# Fitting a Nanobody to NHP2-like Protein 1

The target is NHP2-like protein 1: MTEPEVNPKAYPLADATLTKTILDLVQQASNYKQLRKGANEATKTLNRGISEFIVMAADAEPLEIILHLPLLCEDKNVPYVFVRSKQALGRACGVSRPVIATSVTIKEGSQLKPQIQSVQMAIERLLV

The starting binder is a nanobody: QVQLQESGGGLVQAGGSLRLSCAASGNTSSINIMGWYRQAPGKEREFVASIGRLGYTNYADSVKGRFTISRDNAKNTVYLQMNSLKPEDTAVYYCAVSLRRRPFREENVDYWGQGTQVTVSS

In silico complex, binder last:
């Protein structure tokens, strides 16, 4: 086995290539003010119907503090995915602390729409 | 809570084409993946094709290039266009729907259709 073990509840898990794509997009979303950070903020965007997709960290401790997000995403038909590292997610968000959940938000006319759609499609590929 | 109604099966000569449809009704807002399985006499049910809400598709190797799955989200309907049919495609074809975010596998299917017979004669 060449990859570290992760909690099986952190599903779906992005591989290394997809993780890089996701984290680059998260950083751009932060720069374009299309990013909310934190589990509570992510929950709010889902309830308000303004989330394009949700990124979570599989190494959140304990993972259970964010496991309501997959369920809410299913209810709201919003794609979601786990990356391995909360440290990497924090850096992509532009902060010096770990981040365990983010929401990339809807913005009309966004320059990021093609990349957002590509990530949404890549997440769907993990399920079919 | 979800009902699936299949149509389009029948008898066709080898090399021919058929188009299967499966319309979902009831509590359809939570449908995630739609797809098709098939079961030939004396064999286990096998995956044929699946399609996600955004249109990403997956096919069994045995049907790639010959079958095309598509989906109309407004009608909650999935289609299977079957071209270049072979006698080994003879089976009962089952519509399958998943409401869950697990991989689209037989054990994760939440609702099954009744099946429609496809018979390919030589």
């Amino acid at each position: 086995m060449t990859e570290p073990e992760v909690n099986p509840k952190a599903y779906p898990l992005a591989d290394a290539t997809l993780t890089k794509t996701i984290l680059d997009l998260v950083q751009q979303a932060s720069n374009y003010k299309q990013l909310r950070k934190g589990a509570n903020e992510a929950t709010k965007t889902l309830n308000r119907g303004i989330s394009e997709f949700i990124v979570m960290a599989a190494d959140a401790e304990p993972l259970e503090i964010i496991l309501h997000l997959p369920l809410l995403c299913e209810d709201k038909n919003v794609p979601y995915v786990f990356v391995r590292s909360k440290q990497a997610l924090g850096r992509a968000c532009g902060v010096s602390r770990p981040v365990i959940a983010t929401s990339v938000t809807i913005k009309e006319g966004s320059q990021l729409k093609p990349q957002i759609q590509s990530v949404q499609m890549a997440i769907e590929r993990l399920l079919v | 809570q979800v009902q699936l109604q299949e149509s389009g099966g029948g008898l066709v000569q080898a090399g021919g084409s058929l188009r299967l449809s499966c319309a979902a009704s009831g509590n359809t807002s939570s449908i995630n993946i739609m797809g098709w399985y098939r079961q030939a006499p004396g064999k286990e049910r096998e995956f044929v094709a699946s399609i996600g809400r955004l249109g990403y598709t997956n096919y069994a190797d045995s049907v790639k290039g010959r079958f095309t799955i598509s989906r109309d989200n407004a009608k909650n309907t999935v289609y299977l266009q079957m071209n270049s049919l072979k006698p080994e495609d003879t089976a009962v074809y089952y519509c399958a729907v998943s409401l869950r975010r697990r991989p689209f596998r037989e054990e994760n299917v939440d609702y099954w259709g009744q099946g429609t017979q496809v018979t390919v004669s030589s």

Residues are numbered sequentially along each chain. The structures and effects described here were computed by a model, not measured; they are likely but unverified.

## The first loop beside Asp75

The first round made one substitution in the nanobody's first binding loop (CDR1), Ser30 to Arg. Ser30 made no steady contact with the target, although the target's helical residue Asp75 lay nearby. The predicted effect was positive, and Arg30 was carried forward. The new side chain formed a modelled salt bridge with Asp75. The likely reason is charge: a positive arginine suits a negative aspartate, where the short, neutral serine had offered nothing.

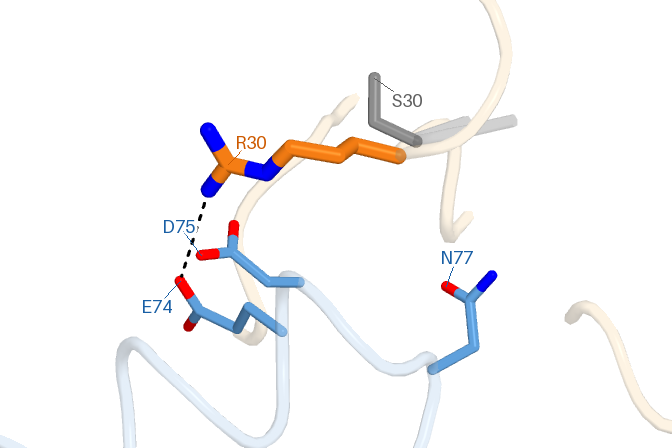
Close-up of Ser30 to Arg with the target's Glu74, Asp75 and Asn77; the old side chain is gray, the new one orange and the target's residues blue. In every panel, a dashed line is a polar contact in that particular model; the description keeps to bonds found in a majority of the models.

## The second loop against the Glu124 helix

Next came Leu54 to Tyr, in the second loop (CDR2). Leu54 packed against Gln120, Met121 and Glu124 on a helix of the target, and its backbone hydrogen-bonded to Glu124. The substitution strongly underperformed the running best in silico, so Leu54 stayed. Tyr54 kept the backbone bond and reached Pro79 of the target, but gave up Met121, and the nanobody's Asn58 lost its hydrogen bond to the backbone of the target's Val128. Tyrosine's polar hydroxyl may have been poorly accommodated beside a surface that leucine had met with a purely nonpolar side chain.

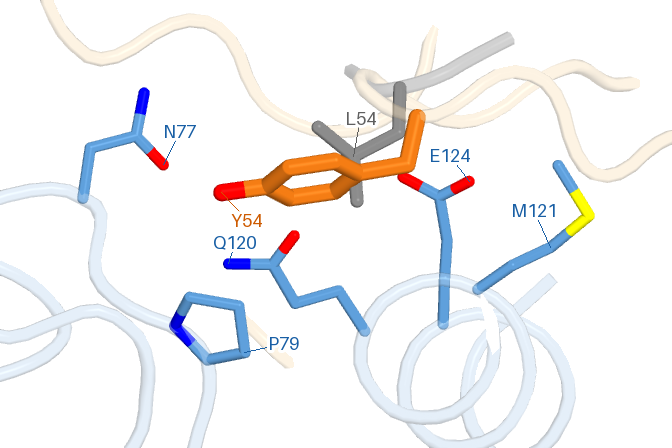
Close-up of Leu54 to Tyr with the target's Pro79, Gln120, Met121 and Glu124.

## The second and third loops together

The third round combined Leu54 to Phe with two substitutions in the third loop (CDR3), Ser98 to Ile and Arg101 to Gln. Leu54 had the contacts just described, and Ser98 had no steady ones. Arg101 packed on the target's Glu74, Tyr80 and Leu127, with a backbone hydrogen bond to Glu74. The trio outperformed the running best in silico and was carried forward. Phe54 kept all of leucine's contacts and added Pro79, while Gln101 used its side chain to hydrogen-bond to the backbone of Tyr80. Ile98 still touched nothing steadily. The modelled Arg30 salt bridge disappeared, yet the nanobody's Ile31 and Asn32 gained hydrogen bonds to the target's Asn77. Phenylalanine's broad nonpolar ring plausibly helped, but the round could not divide the credit among its three changes.

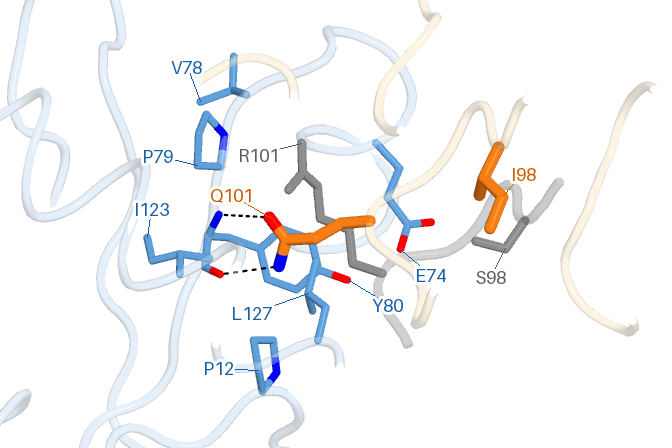
Close-up of Arg101 to Gln and Ser98 to Ile with the target's Glu74, Tyr80 and Leu127.

Another three-part round substituted Arg30 to Ser, Gln101 to Arg and Arg102 to Gly. In the running best, Arg30 only grazed the target's Glu74, Asp75 and Asn77, Gln101 held the backbone of Tyr80, and Arg102 formed a salt bridge with Glu74. The predicted effect was strongly negative, and all three were dropped. Arg101 packed on Glu74, Tyr80 and Leu127, but Gly102 made no steady contact, and the hydrogen bonds from Ile31 and Asn32 to Asn77 were gone. Losing two positive side chains near the target's acidic Glu74 and Asp75 may have contributed, though the three effects could not be separated.

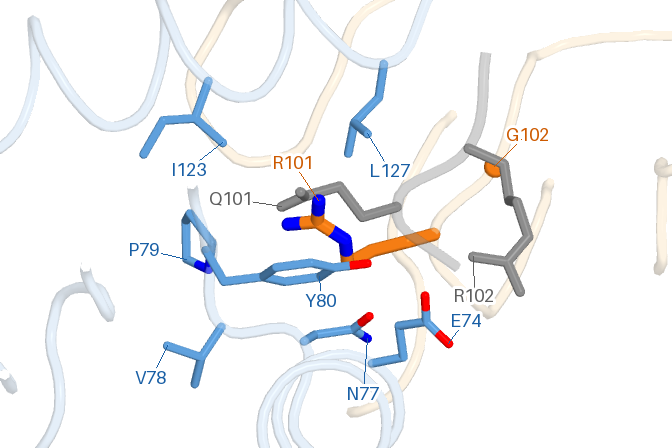
Close-up of Gln101 to Arg and Arg102 to Gly with the target's Glu74, Tyr80 and Leu127.

## Position 56 on the helix

This round paired Tyr56 to Ile in the second loop with Val109 to Ile in the third. Tyr56 packed on the target's Met121, Glu124 and Arg125 and made a backbone hydrogen bond to Glu124; Val109 had no steady contact. The pair outperformed the running best in silico, and both were carried forward. Ile56 reproduced every one of tyrosine's contacts, so these alone do not explain the gain. Elsewhere, the Arg30 salt bridge with Asp75 returned, Ile33 packed on Leu127 and Asn58 on Val128, while Arg102 lost its salt bridge with Glu74. A compact nonpolar side chain may simply suit the neighborhood of Met121, but the contribution of Ile109 remained untested.

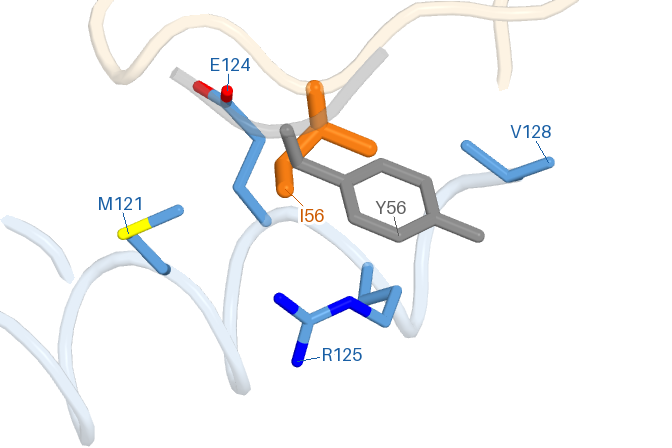
Close-up of Tyr56 to Ile with the target's Met121, Glu124, Arg125 and Val128.

## The third loop near Glu74, Tyr80 and Tyr11

Gln101 to Arg was then tried alone. In the new running best, Gln101 packed on the target's Tyr80 and Leu127, hydrogen-bonded through its side chain to the backbone of Tyr80, and made a backbone hydrogen bond to Glu74. The substitution underperformed by a wide margin in silico, and Gln101 stayed. Arg101 kept the packing and the backbone bond and gained a hydrogen bond to Asn77, but lost the one to Tyr80, and the Arg30 salt bridge vanished too. The contacts only partly account for so large a drop; arginine's greater length may have been hard to fit.

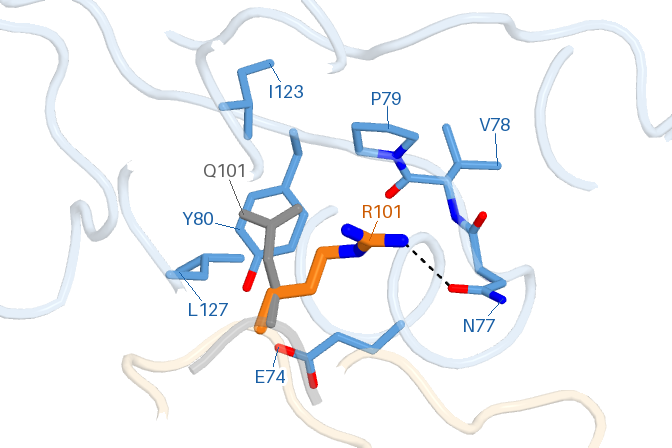
Close-up of Gln101 to Arg with the target's Glu74, Asn77, Tyr80 and Leu127.

The following round joined Thr57 to Ile in the second loop with Arg102 to Tyr in the third. Thr57 made only slight contact with the target's Val128, whereas Arg102 packed on Tyr11, a loop residue of the target. The predicted effect was strongly negative, and neither change was kept. Ile57 had no steady contact, and Tyr102 left Tyr11 for faint touches on Glu74 and Leu127. The salt bridge from Arg30 to Asp75 was also lost. Removing a positive charge near Glu74 is one plausible cause, but the two substitutions were never separated.

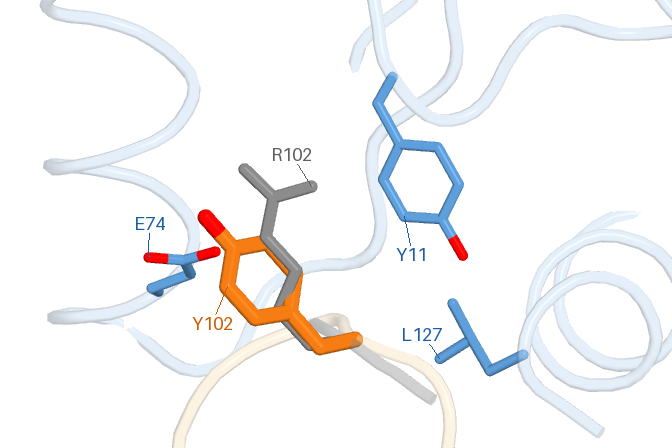
Close-up of Arg102 to Tyr with the target's Tyr11, Glu74 and Leu127.

## The base of the second loop

Gly52 to Tyr placed a large aromatic side chain where glycine had only grazed the target's Glu124. It underperformed the running best in silico, and Gly52 was retained. Tyr52 packed on Glu124, Leu127 and Val128, while the nanobody's Ile33 lost its packing on Leu127. The added contact thus came with a predicted penalty; the likely reason is bulk, with tyrosine crowding a place that glycine had left open.

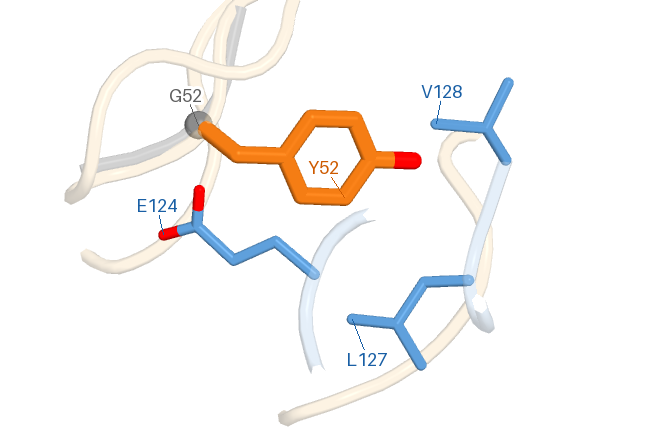
Close-up of Gly52 to Tyr with the target's Glu124, Leu127 and Val128.

## The first loop facing Glu124

In the first loop, Asn32 was substituted with Asp. Asn32 had light contact with the target's Asn77, Glu124 and Leu127. The predicted effect was negative, and asparagine stayed. Asp32 put a negative charge close to that of Glu124, and the salt bridge between Arg30 and Asp75 was lost. Repulsion between like charges is the likely reason, since the two side chains are nearly the same size.

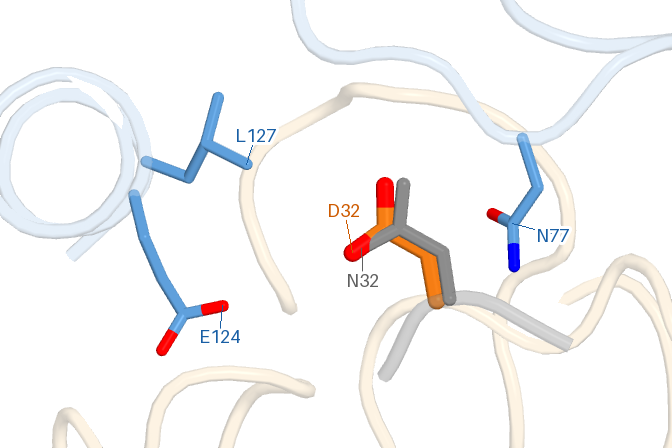
Close-up of Asn32 to Asp with the target's Asn77, Glu124 and Leu127.

## Position 53 and Asn77

One round combined Arg53 to Ser and Gly55 to Ala in the second loop with Arg102 to Thr in the third. Arg53 packed on the target's Asn77, hydrogen-bonded through its side chain to both the side chain and the backbone of that residue, and made a backbone hydrogen bond to Glu124. Gly55 also had a backbone bond to Glu124, and Arg102 packed on Tyr11. The set underperformed in silico and was not adopted. Ser53 and Ala55 kept their backbone bonds, but every contact between position 53 and Asn77 was lost, and Thr102 only brushed Tyr11 and Leu127. Serine is probably too short to replace arginine's reach, although the other two changes may have mattered as well.

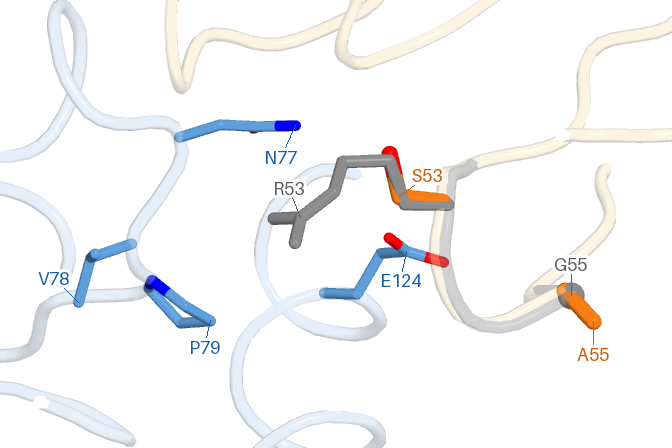
Close-up of Arg53 to Ser and Gly55 to Ala with the target's Asn77, Pro79 and Glu124.

Arg53 to Ile tested the same position by itself, starting from the same arginine contacts. The predicted effect was negative, and the running best stood. Ile53 retained only the backbone hydrogen bond to Glu124. A nonpolar side chain cannot hydrogen-bond to Asn77, which probably accounts for the loss.

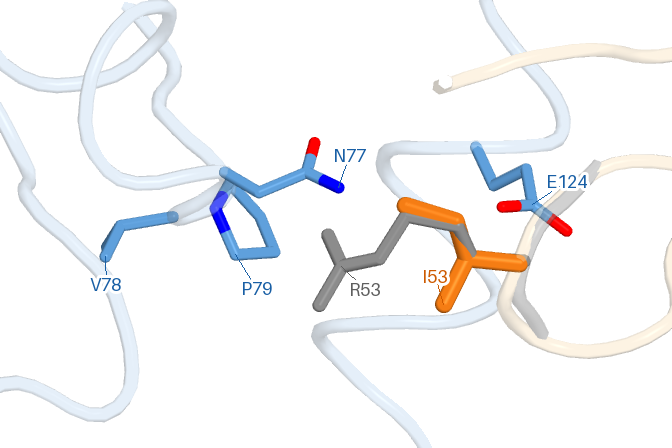
Close-up of Arg53 to Ile with the target's Asn77, Pro79 and Glu124.

## Both loops across the surface

A further round substituted Phe54 to Trp, Arg100 to Tyr and Pro103 to Val. Phe54 packed on the target's Pro79, Gln120, Met121 and Glu124, Arg100 on Glu74, and Pro103 on Tyr11. In silico, the combination fell far short of the running best and was set aside. Trp54 matched phenylalanine's contacts and Tyr100 still packed on Glu74, but Val103 moved from Tyr11 to Leu127 and Val128. Gln101 lost its backbone bond to Glu74, and Arg102 its packing on Tyr11. A disturbed third loop is the likeliest reading, with no single substitution identifiable as the cause.

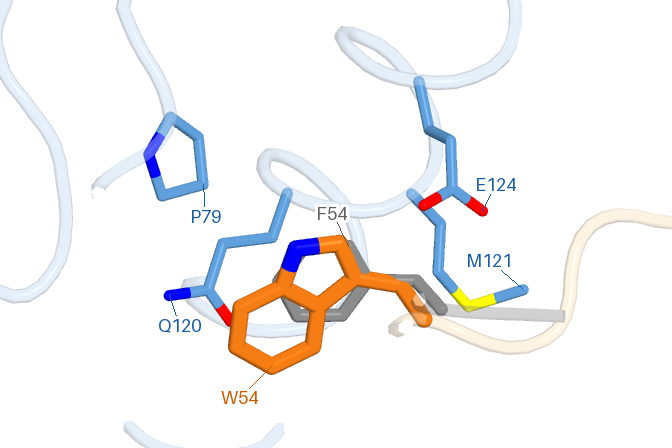
Close-up of Phe54 to Trp with the target's Pro79, Gln120, Met121 and Glu124.

The next combination was Arg53 to Lys, Phe54 to Leu and Arg102 to Asp. The old residues held Asn77, the Pro79 and Met121 region, and Tyr11 of the target, respectively. The predicted effect was strongly negative, and none was kept. The model could not settle on a dependable placement for the altered nanobody, so there were no new contacts to interpret and no basis for assigning blame.

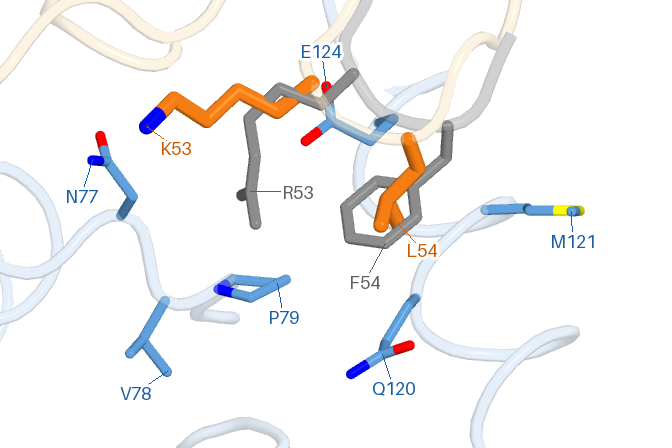
Close-up of Phe54 to Leu and Arg53 to Lys with the target's Asn77, Pro79, Met121 and Glu124.

## The nonpolar edge and position 101

Ile33 to Leu in the first loop was paired with Leu99 to Lys in the third. Ile33 packed on the target's Leu127, and Leu99 barely met Glu74. The predicted effect was neutral, and the running best was left unchanged. Leu33 still packed on Leu127, as expected of a nonpolar side chain of equal size, while Lys99 found no steady partner.

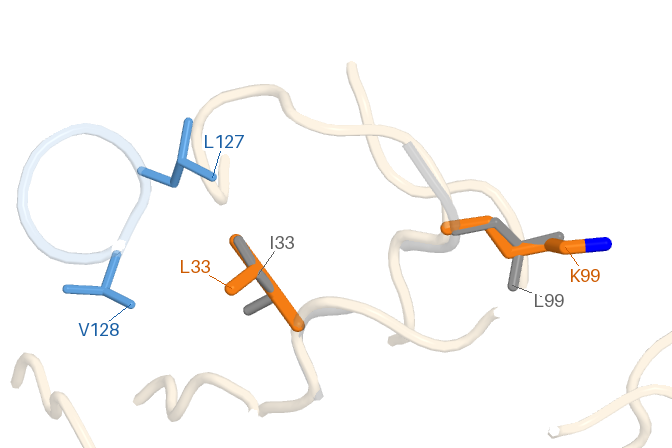
Close-up of Ile33 to Leu and Leu99 to Lys with the target's Leu127 and Val128.

Gln101 to Glu revisited the residue that bonded to Glu74 and Tyr80 and packed on Tyr80 and Leu127. It performed on a par with the running best in silico and was not carried forward. Glu101 preserved all of these contacts and added packing on the target's Pro12. Its similar size and polarity probably explain the near-equivalence.

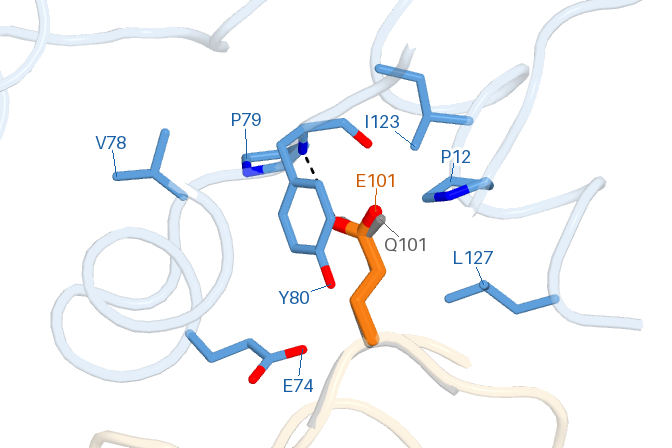
Close-up of Gln101 to Glu with the target's Pro12, Glu74, Tyr80 and Leu127.

## The overall best design

The overall best was the design reached with Tyr56 to Ile and Val109 to Ile. It also carried Ser30 to Arg, Leu54 to Phe, Ser98 to Ile and Arg101 to Gln, and it was predicted to be far better than the start: QVQLQESGGGLVQAGGSLRLSCAASGNTSRINIMGWYRQAPGKEREFVASIGRFGITNYADSVKGRFTISRDNAKNTVYLQMNSLKPEDTAVYYCAVILRQRPFREENIDYWGQGTQVTVSS

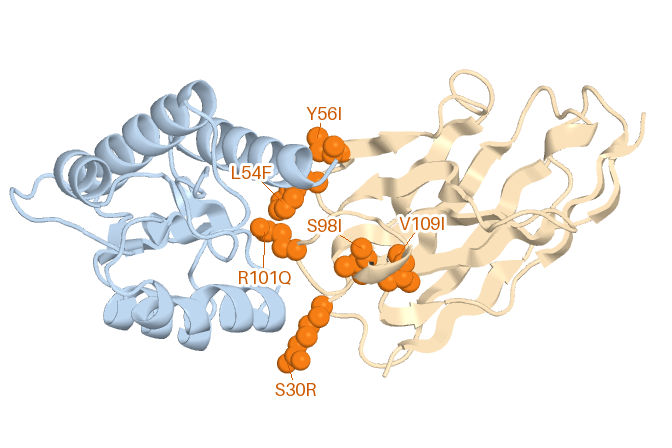
The whole final complex, with the target pale blue, the binder pale orange and the side chains that differ from the start shown as orange spheres.

## What this target wants from a binder

The predictions favored a positive side chain at position 30, facing Asp75, although its salt bridge came and went between models. They favored arginine at position 53, where isoleucine alone was worse and serine, in combination, also lost Asn77. Position 54 called for a nonpolar side chain: phenylalanine arrived in a successful set, tyrosine alone did badly, and tryptophan failed only in company. Isoleucine at position 56 looked favorable against the Met121 helix, with its partner's share unknown.

At position 101, a medium-sized polar side chain was favored. Glutamine and glutamate were nearly equal, while arginine was much worse, even with acidic Glu74 nearby. Arginine at position 102 appeared worth keeping, since every set that replaced it did worse, but it was never tested alone.

The predictions advise against added negative charge at position 32, near Glu124, and against bulk at position 52. They also caution that more contact need not mean a better predicted binder: Tyr52 gained packing and Arg101 gained a hydrogen bond, yet both designs lost ground.